Designing a minibinder for a Paraburkholderia surface-adhesin protein E-like domain-containing protein

Target sequence: MLKKWAICAALFATAAVAYADAKWEVVSQNPTATFYVDTESITRTGQTVNVWTKAVNSTPRIQSGDQIATAYGLDHFVFNCADKSGALVSFARFDQTGATIQSLARKKYEMEAVAPDTPMAILLHRVCQ

Starting binder: MEKFISNFKYFPVKVIGDDGTEKTIYIPNDVFKEPPASKKELKKVLKKALKKLGINSPSILRQVVRKFYKKFFLGGLSELAQ

Structure prediction before any mutation:
Amino acid sequence: MLKKWAICAALFATAAVAYADAKWEVVSQNPTATFYVDTESITRTGQTVNVWTKAVNSTPRIQSGDQIATAYGLDHFVFNCADKSGALVSFARFDQTGATIQSLARKKYEMEAVAPDTPMAILLHRVCQ
Amino acid sequence: MEKFISNFKYFPVKVIGDDGTEKTIYIPNDVFKEPPASKKELKKVLKKALKKLGINSPSILRQVVRKFYKKFFLGGLSELAQ
């Protein structure tokens, strides 16, 4: 009985973690936007790290080239921690009602060196330690 | 599958023309049917699109490339750069 309970409890706790509820941690912000990392989305294979992020605008904002204001966006980034390179693999942007404004998914992408003192460098440093 | 999906048929992009005046350029979204994999490919696609619109200005190309680089390669991080 105690063995069965301990096993079920361990599996239940492991299953709860495996459900991968998003855990949004603030990484950077300015007066108009807050940028989060989903710490439960960070996956590592060798020197390659994949992560999902969210940017939330304090007020919905029309970006250059857009016709609808973006309230928030979800991004998938990949980094190589050895050579400090990264790429945006996919994104989706949403209006205030949660309707999709735009999305992009790449099958092919080129890793680019992450310049120091950029927002991309903040993210790289957070996920590469 | 590589895909770009947008609710807009055009991207209205404000630039400063060679005469110093502000202009709006309307770039069809279908030029990005295959999302550019790199900044180099982005430049190539945009240069071709501008040429079809009769625009050959290197200054206008640089301004347009800068704006689309933020959109396609920085995503939400571009909100922190402004």

All structures and effects on binding here are computed, not measured, and reflect how a structure prediction model judges each interface.

Q: What do E2M and F73Y do to the starting binder?

A: The variant ranks lower. Binder Glu2 lies against target Arg106 and Lys107 and hydrogen-bonds to the Lys108 backbone, whereas Met2 finds no lasting partner. Tyr73 touches Arg106 just as Phe73 does. The lost loop contacts may be responsible, but neither mutation is tested alone.

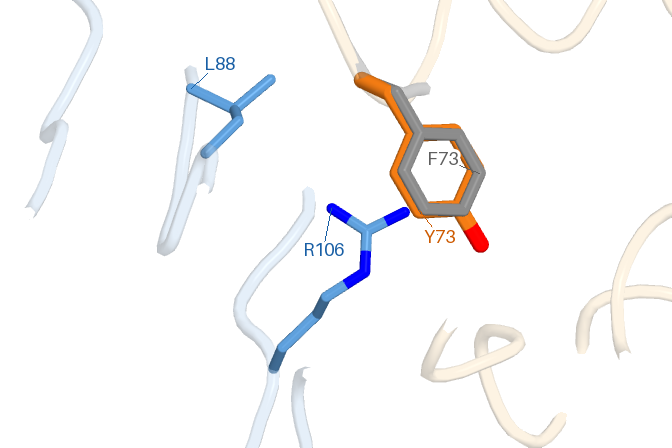
F73Y beside target Leu88 and Arg106, with the old side chain gray, the new one orange and target residues blue. These views use one predicted model apiece and draw its polar contacts as dashes; a bond that most other predictions lack is treated as absent in the text.

Q: How do F4Q and S6V in the binder's first strand fare?

A: The modelled interface deteriorates sharply. Phe4 rests on target Gln102 and Leu104, and Ser6 hydrogen-bonds to Gln102. Neither replacement keeps a hold, and the backbone bonds from binder Lys3 and Ile5 to target Ala105 and Ser103 disappear. The original side chains probably help keep these strands paired.

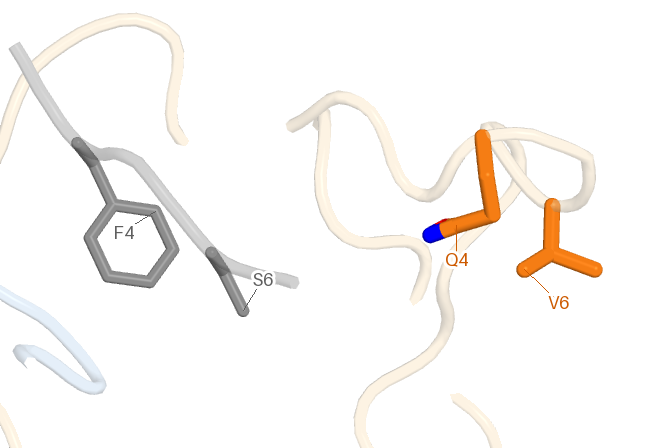
F4Q and S6V, with the old binder laid onto the new pose.

Q: What happens with F8M?

A: This variant is expected to be a weaker binder. Phe8, in a binder loop, nestles among target Asp66, Gln67, Ile68, Ile101 and Gln102, while Met8 reaches only Gly65. The strand pairing through Lys3 and Ile5 is lost too. A flexible chain seems a poor substitute for a broad ring here.

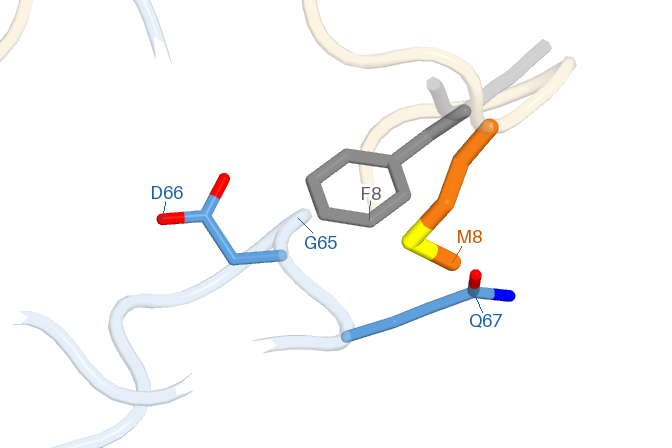
F8M near target Gly65, Asp66 and Gln67, with the old binder laid onto the new pose.

Q: What about F11K, in the binder's second strand?

A: It ranks far lower. Phe11 sits against target Gly65, but Lys11 makes no stable contact. The binder shifts, and its Phe4 leaves target Leu104. Glycine has no side chain, so it exposes backbone that a flat ring probably covers better than lysine can.

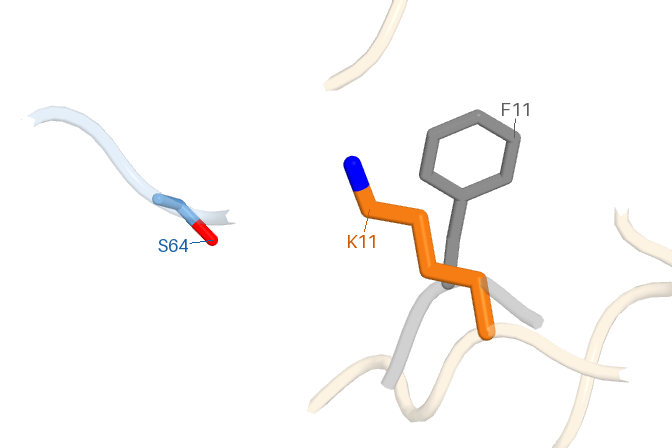
F11K near target Ser64, with the old binder laid onto the new pose.

Q: And F11H at the same position?

A: The modelled interface improves, and this variant becomes the current lead. His11 keeps a ring against target Gly65 and adds a hydrogen bond to its backbone, a combination that likely explains the gain. Elsewhere, binder Phe4 now also reaches target Phe91.

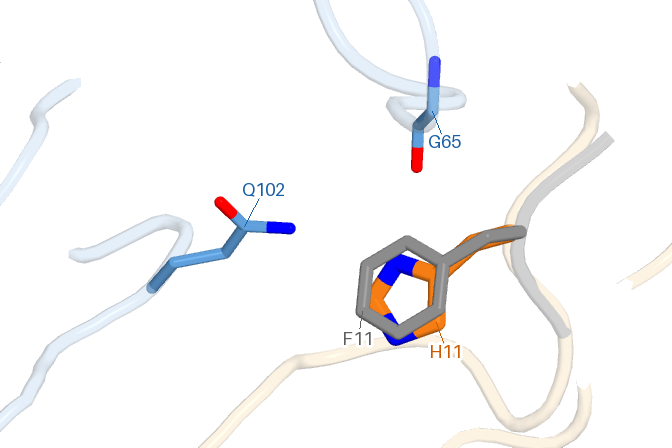
F11H with target Gly65 and Gln102.

Q: How do L77F and Q82A affect the current lead?

A: Together they rank lower. Leu77, in the binder's third helix, occupies a hydrophobic patch formed by target Phe35, Phe77, Pro119 and Met120. The new ring keeps these and adds Leu123, but binder Glu79 loses its backbone bond to target Asn30 and Leu80 leaves Ser28. Ala82 gives up only faint contact with Thr32 and Arg61. The extra bulk may nudge the helix aside.

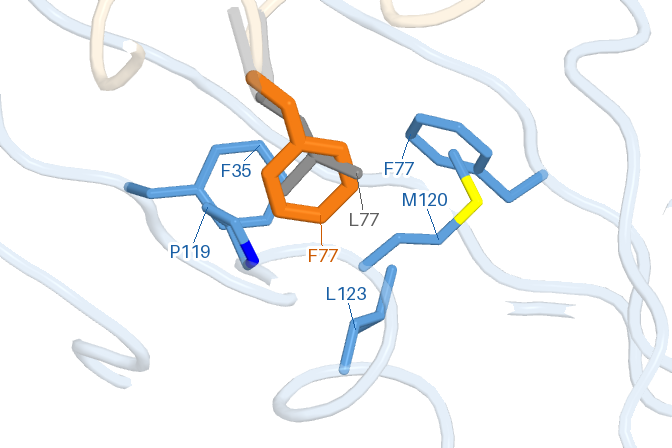
L77F among target Phe35, Phe77, Pro119, Met120 and Leu123.

Q: What follows from F4L with L80E?

A: A much weaker binder is expected. Leu4 loses the contacts Phe4 makes with target Phe91, Gln102 and Leu104, and the adjacent strand pairing comes undone. Glu80 drops Leu80's contacts with Ser28 and Gln29 and puts a charge against nonpolar Phe35 and Pro119. Either change could be costly.

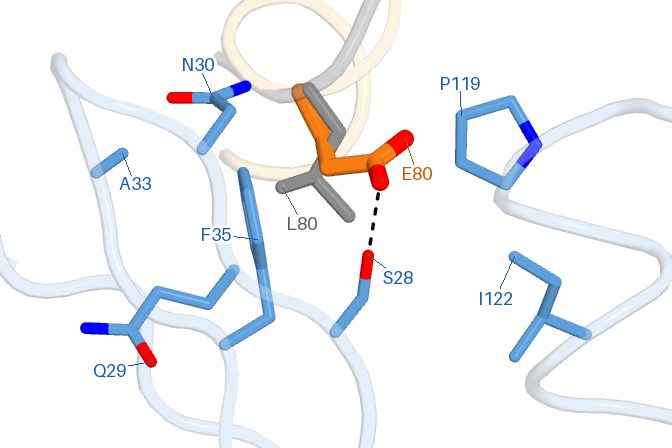
L80E near target Ser28, Gln29, Phe35 and Pro119.

Q: Where do P12N and L77I leave the design?

A: It ranks below the current lead. Asn12 retains Pro12's backbone bond to target Gly65 and still touches Gln67, but no longer fits against Gly65 and Asp66, and neighboring His11 loses its hydrogen bond. Ile77 trades target Phe77 for Leu123. Proline's rigidity may help position His11, though the isoleucine could also contribute.

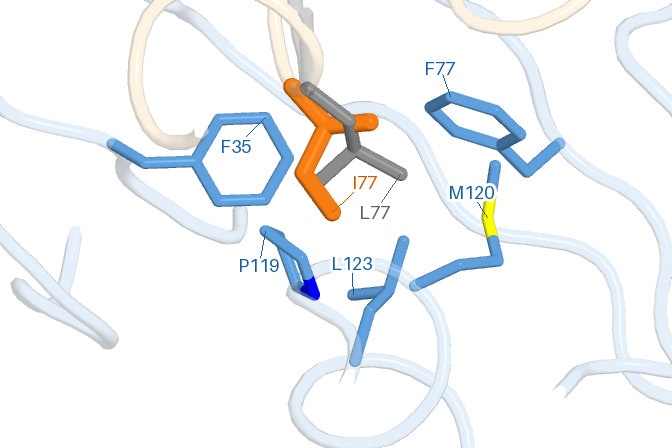
L77I with target Phe35, Phe77, Pro119, Met120 and Leu123.

Q: What is the effect of K67S and F72Y in the binder's second helix?

A: The modelled interface deteriorates. Ser67 hydrogen-bonds to target Ser64, which Lys67 simply touches. Tyr72 keeps Phe72's contacts with Leu104 and Arg106, reaches Phe91 and bonds to Gln102. However, binder Ser6 loses its own bond to Gln102 and Phe4 leaves Phe91, so the tyrosine may be competing with existing partners.

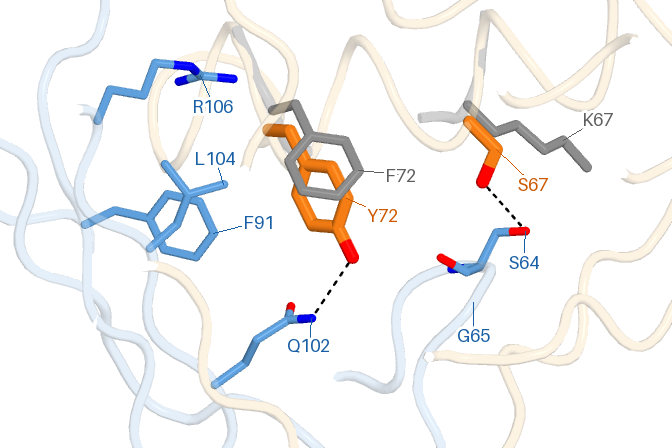
F72Y and K67S near target Ser64, Phe91, Gln102, Leu104 and Arg106.

Q: How does the pair N7K and A81L perform?

A: It is expected to be a stronger binder, and both mutations enter the current lead. Lys7 lacks Asn7's hydrogen bond to the target Thr100 backbone, but keeps its hold on Ile101 and also touches Ile68. Leu81 settles against Pro119, which Ala81 only grazes. Both plausibly add nonpolar contact, so the credit cannot be divided.

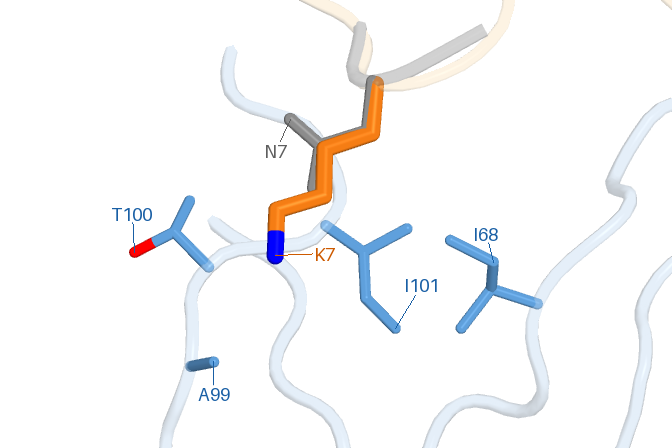
N7K beside target Ile68, Ala99, Thr100 and Ile101.

Q: What do E2A and K67E change?

A: The ranking is about the same, and neither is kept. Ala2 still touches target Arg106 and Lys107, while Glu67 swaps simple contact with Ser64 for a hydrogen bond. Neither original charge appears essential, unless opposing effects cancel.

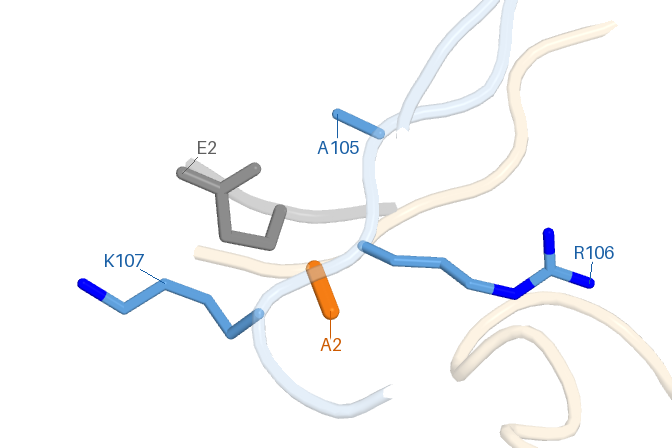
E2A next to target Ala105, Arg106 and Lys107.

Q: What does K71Y do in the second helix?

A: The modelled interface deteriorates greatly. Lys71 forms a salt bridge with target Asp66 and a hydrogen bond with Gln102. Tyr71 keeps the latter and touches Phe91, but cannot pair charges, and binder Phe8 loses Asp66 and Gln67. The salt bridge probably steadies this target loop against the binder.

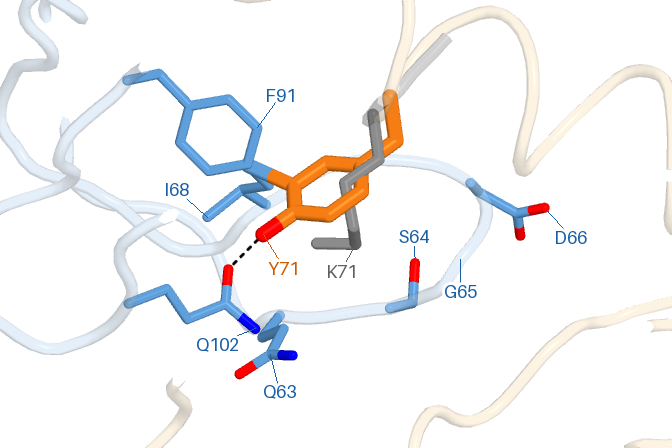
K71Y with target Asp66, Phe91 and Gln102.

Q: How does Y69M combine with F73Y?

A: The combination ranks far lower. Tyr69 hydrogen-bonds to target Glu112, whereas Met69 has no hydroxyl and no persistent contact. Tyr73 again stays against Arg106. The missing bond is a plausible cause, but F73Y appears in both this variant and an earlier lower-ranked one, so it may share the blame.

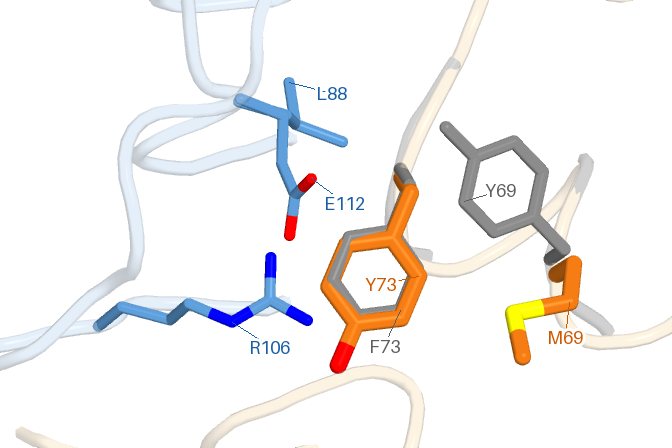
F73Y and Y69M near target Leu88, Arg106 and Glu112.

Q: What comes of E79Y in the third helix?

A: The modelled interface is about as good as before, and Glu79 stays. Tyr79 gives up a salt bridge to target Arg61 and a hydrogen bond to Gln63. In exchange it lies against Ala55, Asn57, Gln63 and Thr70 and bonds to Arg93, while the backbone bond to Asn30 survives. The trade seems roughly even.

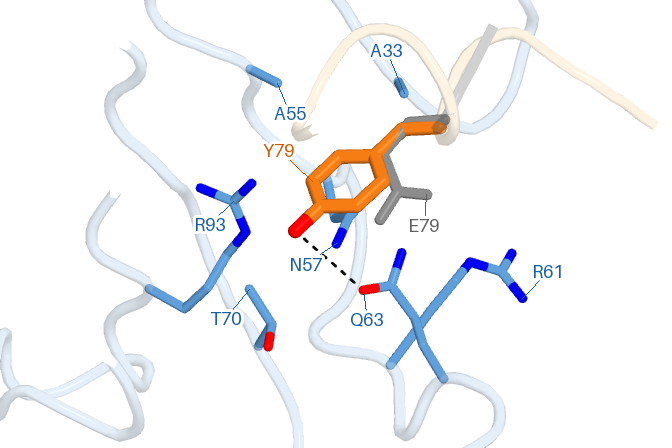
E79Y among target Ala55, Asn57, Arg61, Gln63, Thr70 and Arg93.

Q: What is the result of H11E?

A: This variant is expected to be a far weaker binder. Glu11 only brushes target Ser64 and Gly65, losing His11's close fit and hydrogen bond, and binder Pro12 loses its backbone bond to Gly65. Since lysine also does poorly here, the position seems to favor a ring over a flexible chain of either charge.

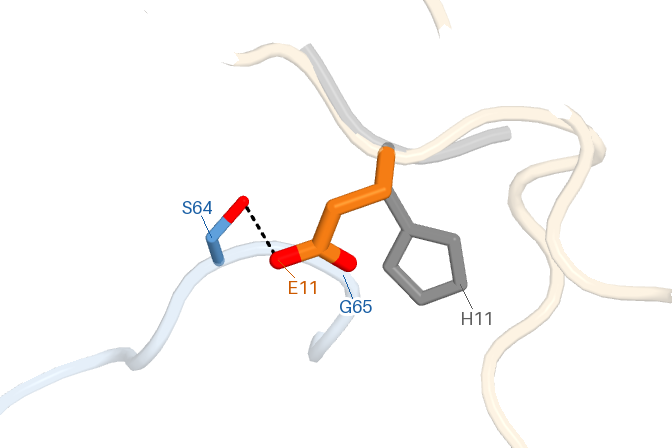
H11E near target Ser64 and Gly65, with the old binder laid onto the new pose.

Q: How do F8N and P35M compare with the current lead?

A: They rank lower. Of Phe8's target partners, the small, polar Asn8 keeps only Gln67. Met35, in a binder loop, touches Leu104 as Pro35 does, although binder Phe72 loses that contact. Given the result for F8M, the missing ring is the likelier cause.

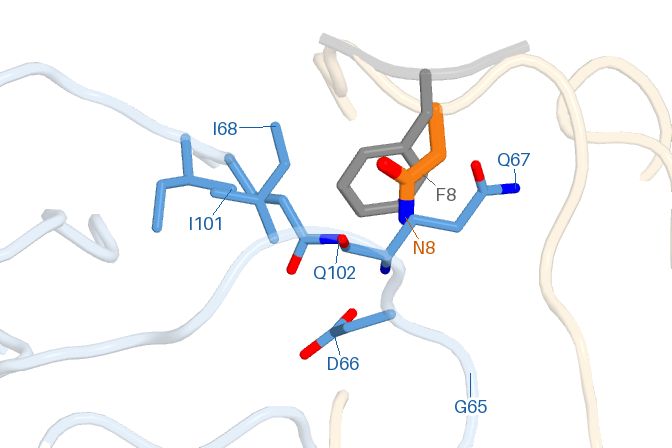
F8N with target Asp66, Gln67, Ile68, Ile101 and Gln102.

Q: What happens with F4I and K7Y?

A: A weaker binder is expected. Ile4 holds target Gln102 and Leu104 but misses Phe91. Tyr7 stays on Ile101 and exchanges Ile68 for Thr100. Binder Ser6, Phe8 and Lys71 each lose an interaction with Gln102, suggesting that one or both mutations loosen this cluster.

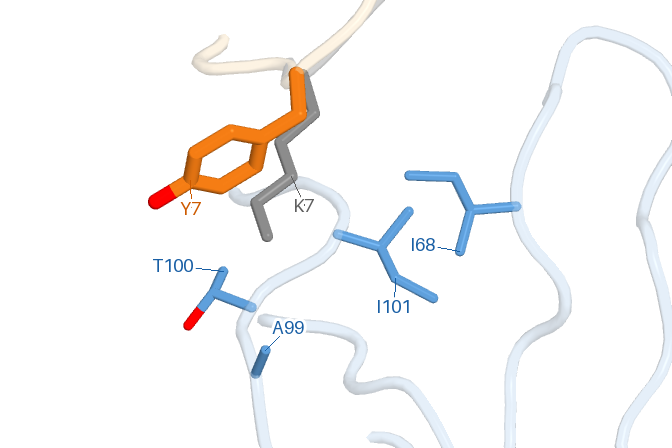
K7Y beside target Ile68, Ala99, Thr100 and Ile101.

Q: What about S38G, in a binder loop?

A: The ranking is essentially unchanged, and Ser38 is retained. Serine rests against target Glu110, which glycine hardly reaches. This side chain probably adds little, as the neighboring Ala37 holds Glu110 through a backbone bond.

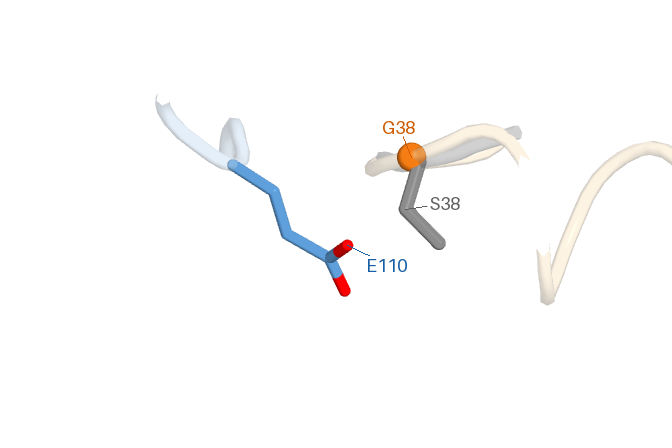
S38G next to target Glu110.

Q: What do E2S and V13I bring?

A: The variant ranks higher and becomes the current lead. Where Glu2 leans on target Arg106 and Lys107, Ser2 hydrogen-bonds to the backbone of Lys107 and Lys108. Ile13, like Val13, only skims Ser64 and Gly65. The serine's bonds are the more visible explanation, though its effect is not isolated.

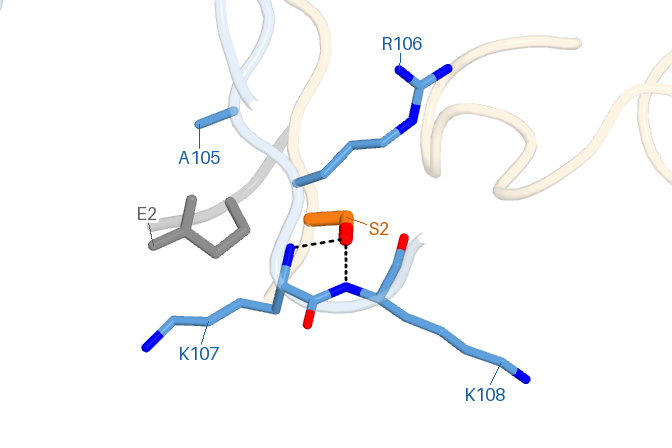
E2S with target Ala105, Arg106, Lys107 and Lys108.

The best design overall carries E2S, N7K, F11H, V13I and A81L. It ranks far higher than the starting binder, and its interface is predicted with confidence.

Final binder: MSKFISKFKYHPIKVIGDDGTEKTIYIPNDVFKEPPASKKELKKVLKKALKKLGINSPSILRQVVRKFYKKFFLGGLSELLQ

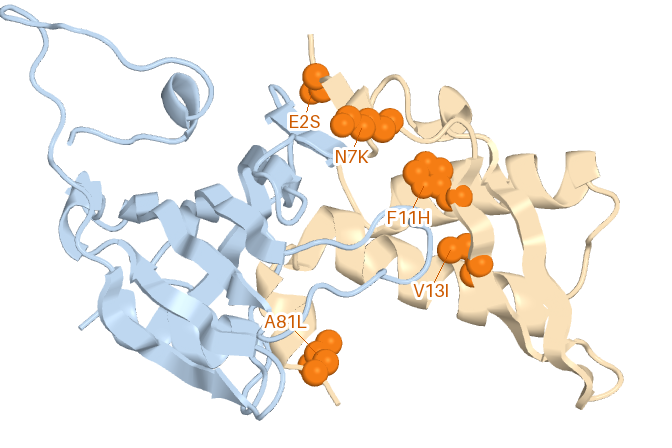
The whole final complex, with the target pale blue, the binder pale orange and side chains that differ from the start as orange spheres.

The predictions favor a binder strand that pairs with target Ile101, Ser103 and Ala105, supported by Phe4 over Phe91 and Leu104 and by Ser6 bonding to Gln102. Along the target loop from Gly65 to Ile68, they favor a broad aromatic ring at binder position 8, a hydrogen-bonding ring at 11 and a positive charge at 71 facing Asp66. Mutations tested alone support these loop preferences directly.

Paired mutations point more tentatively to leucines at 77, 80 and 81 for the target's hydrophobic patch around Phe35 and Pro119. They also suggest a small polar residue at binder position 2, lysine at 7, proline at 12 and tyrosine at 69 for target Glu112. Positions 38 and 79, and perhaps 67, look more tolerant.

The predictions argue against removing the rings at 4 and 8, putting a flexible charged residue at 11, or giving up the salt bridge at 71. They also hint at avoiding charge or extra bulk in the hydrophobic patch, and tyrosine at 72 or 73. Added contacts do not reliably improve the modelled interface, especially when established ones are lost nearby.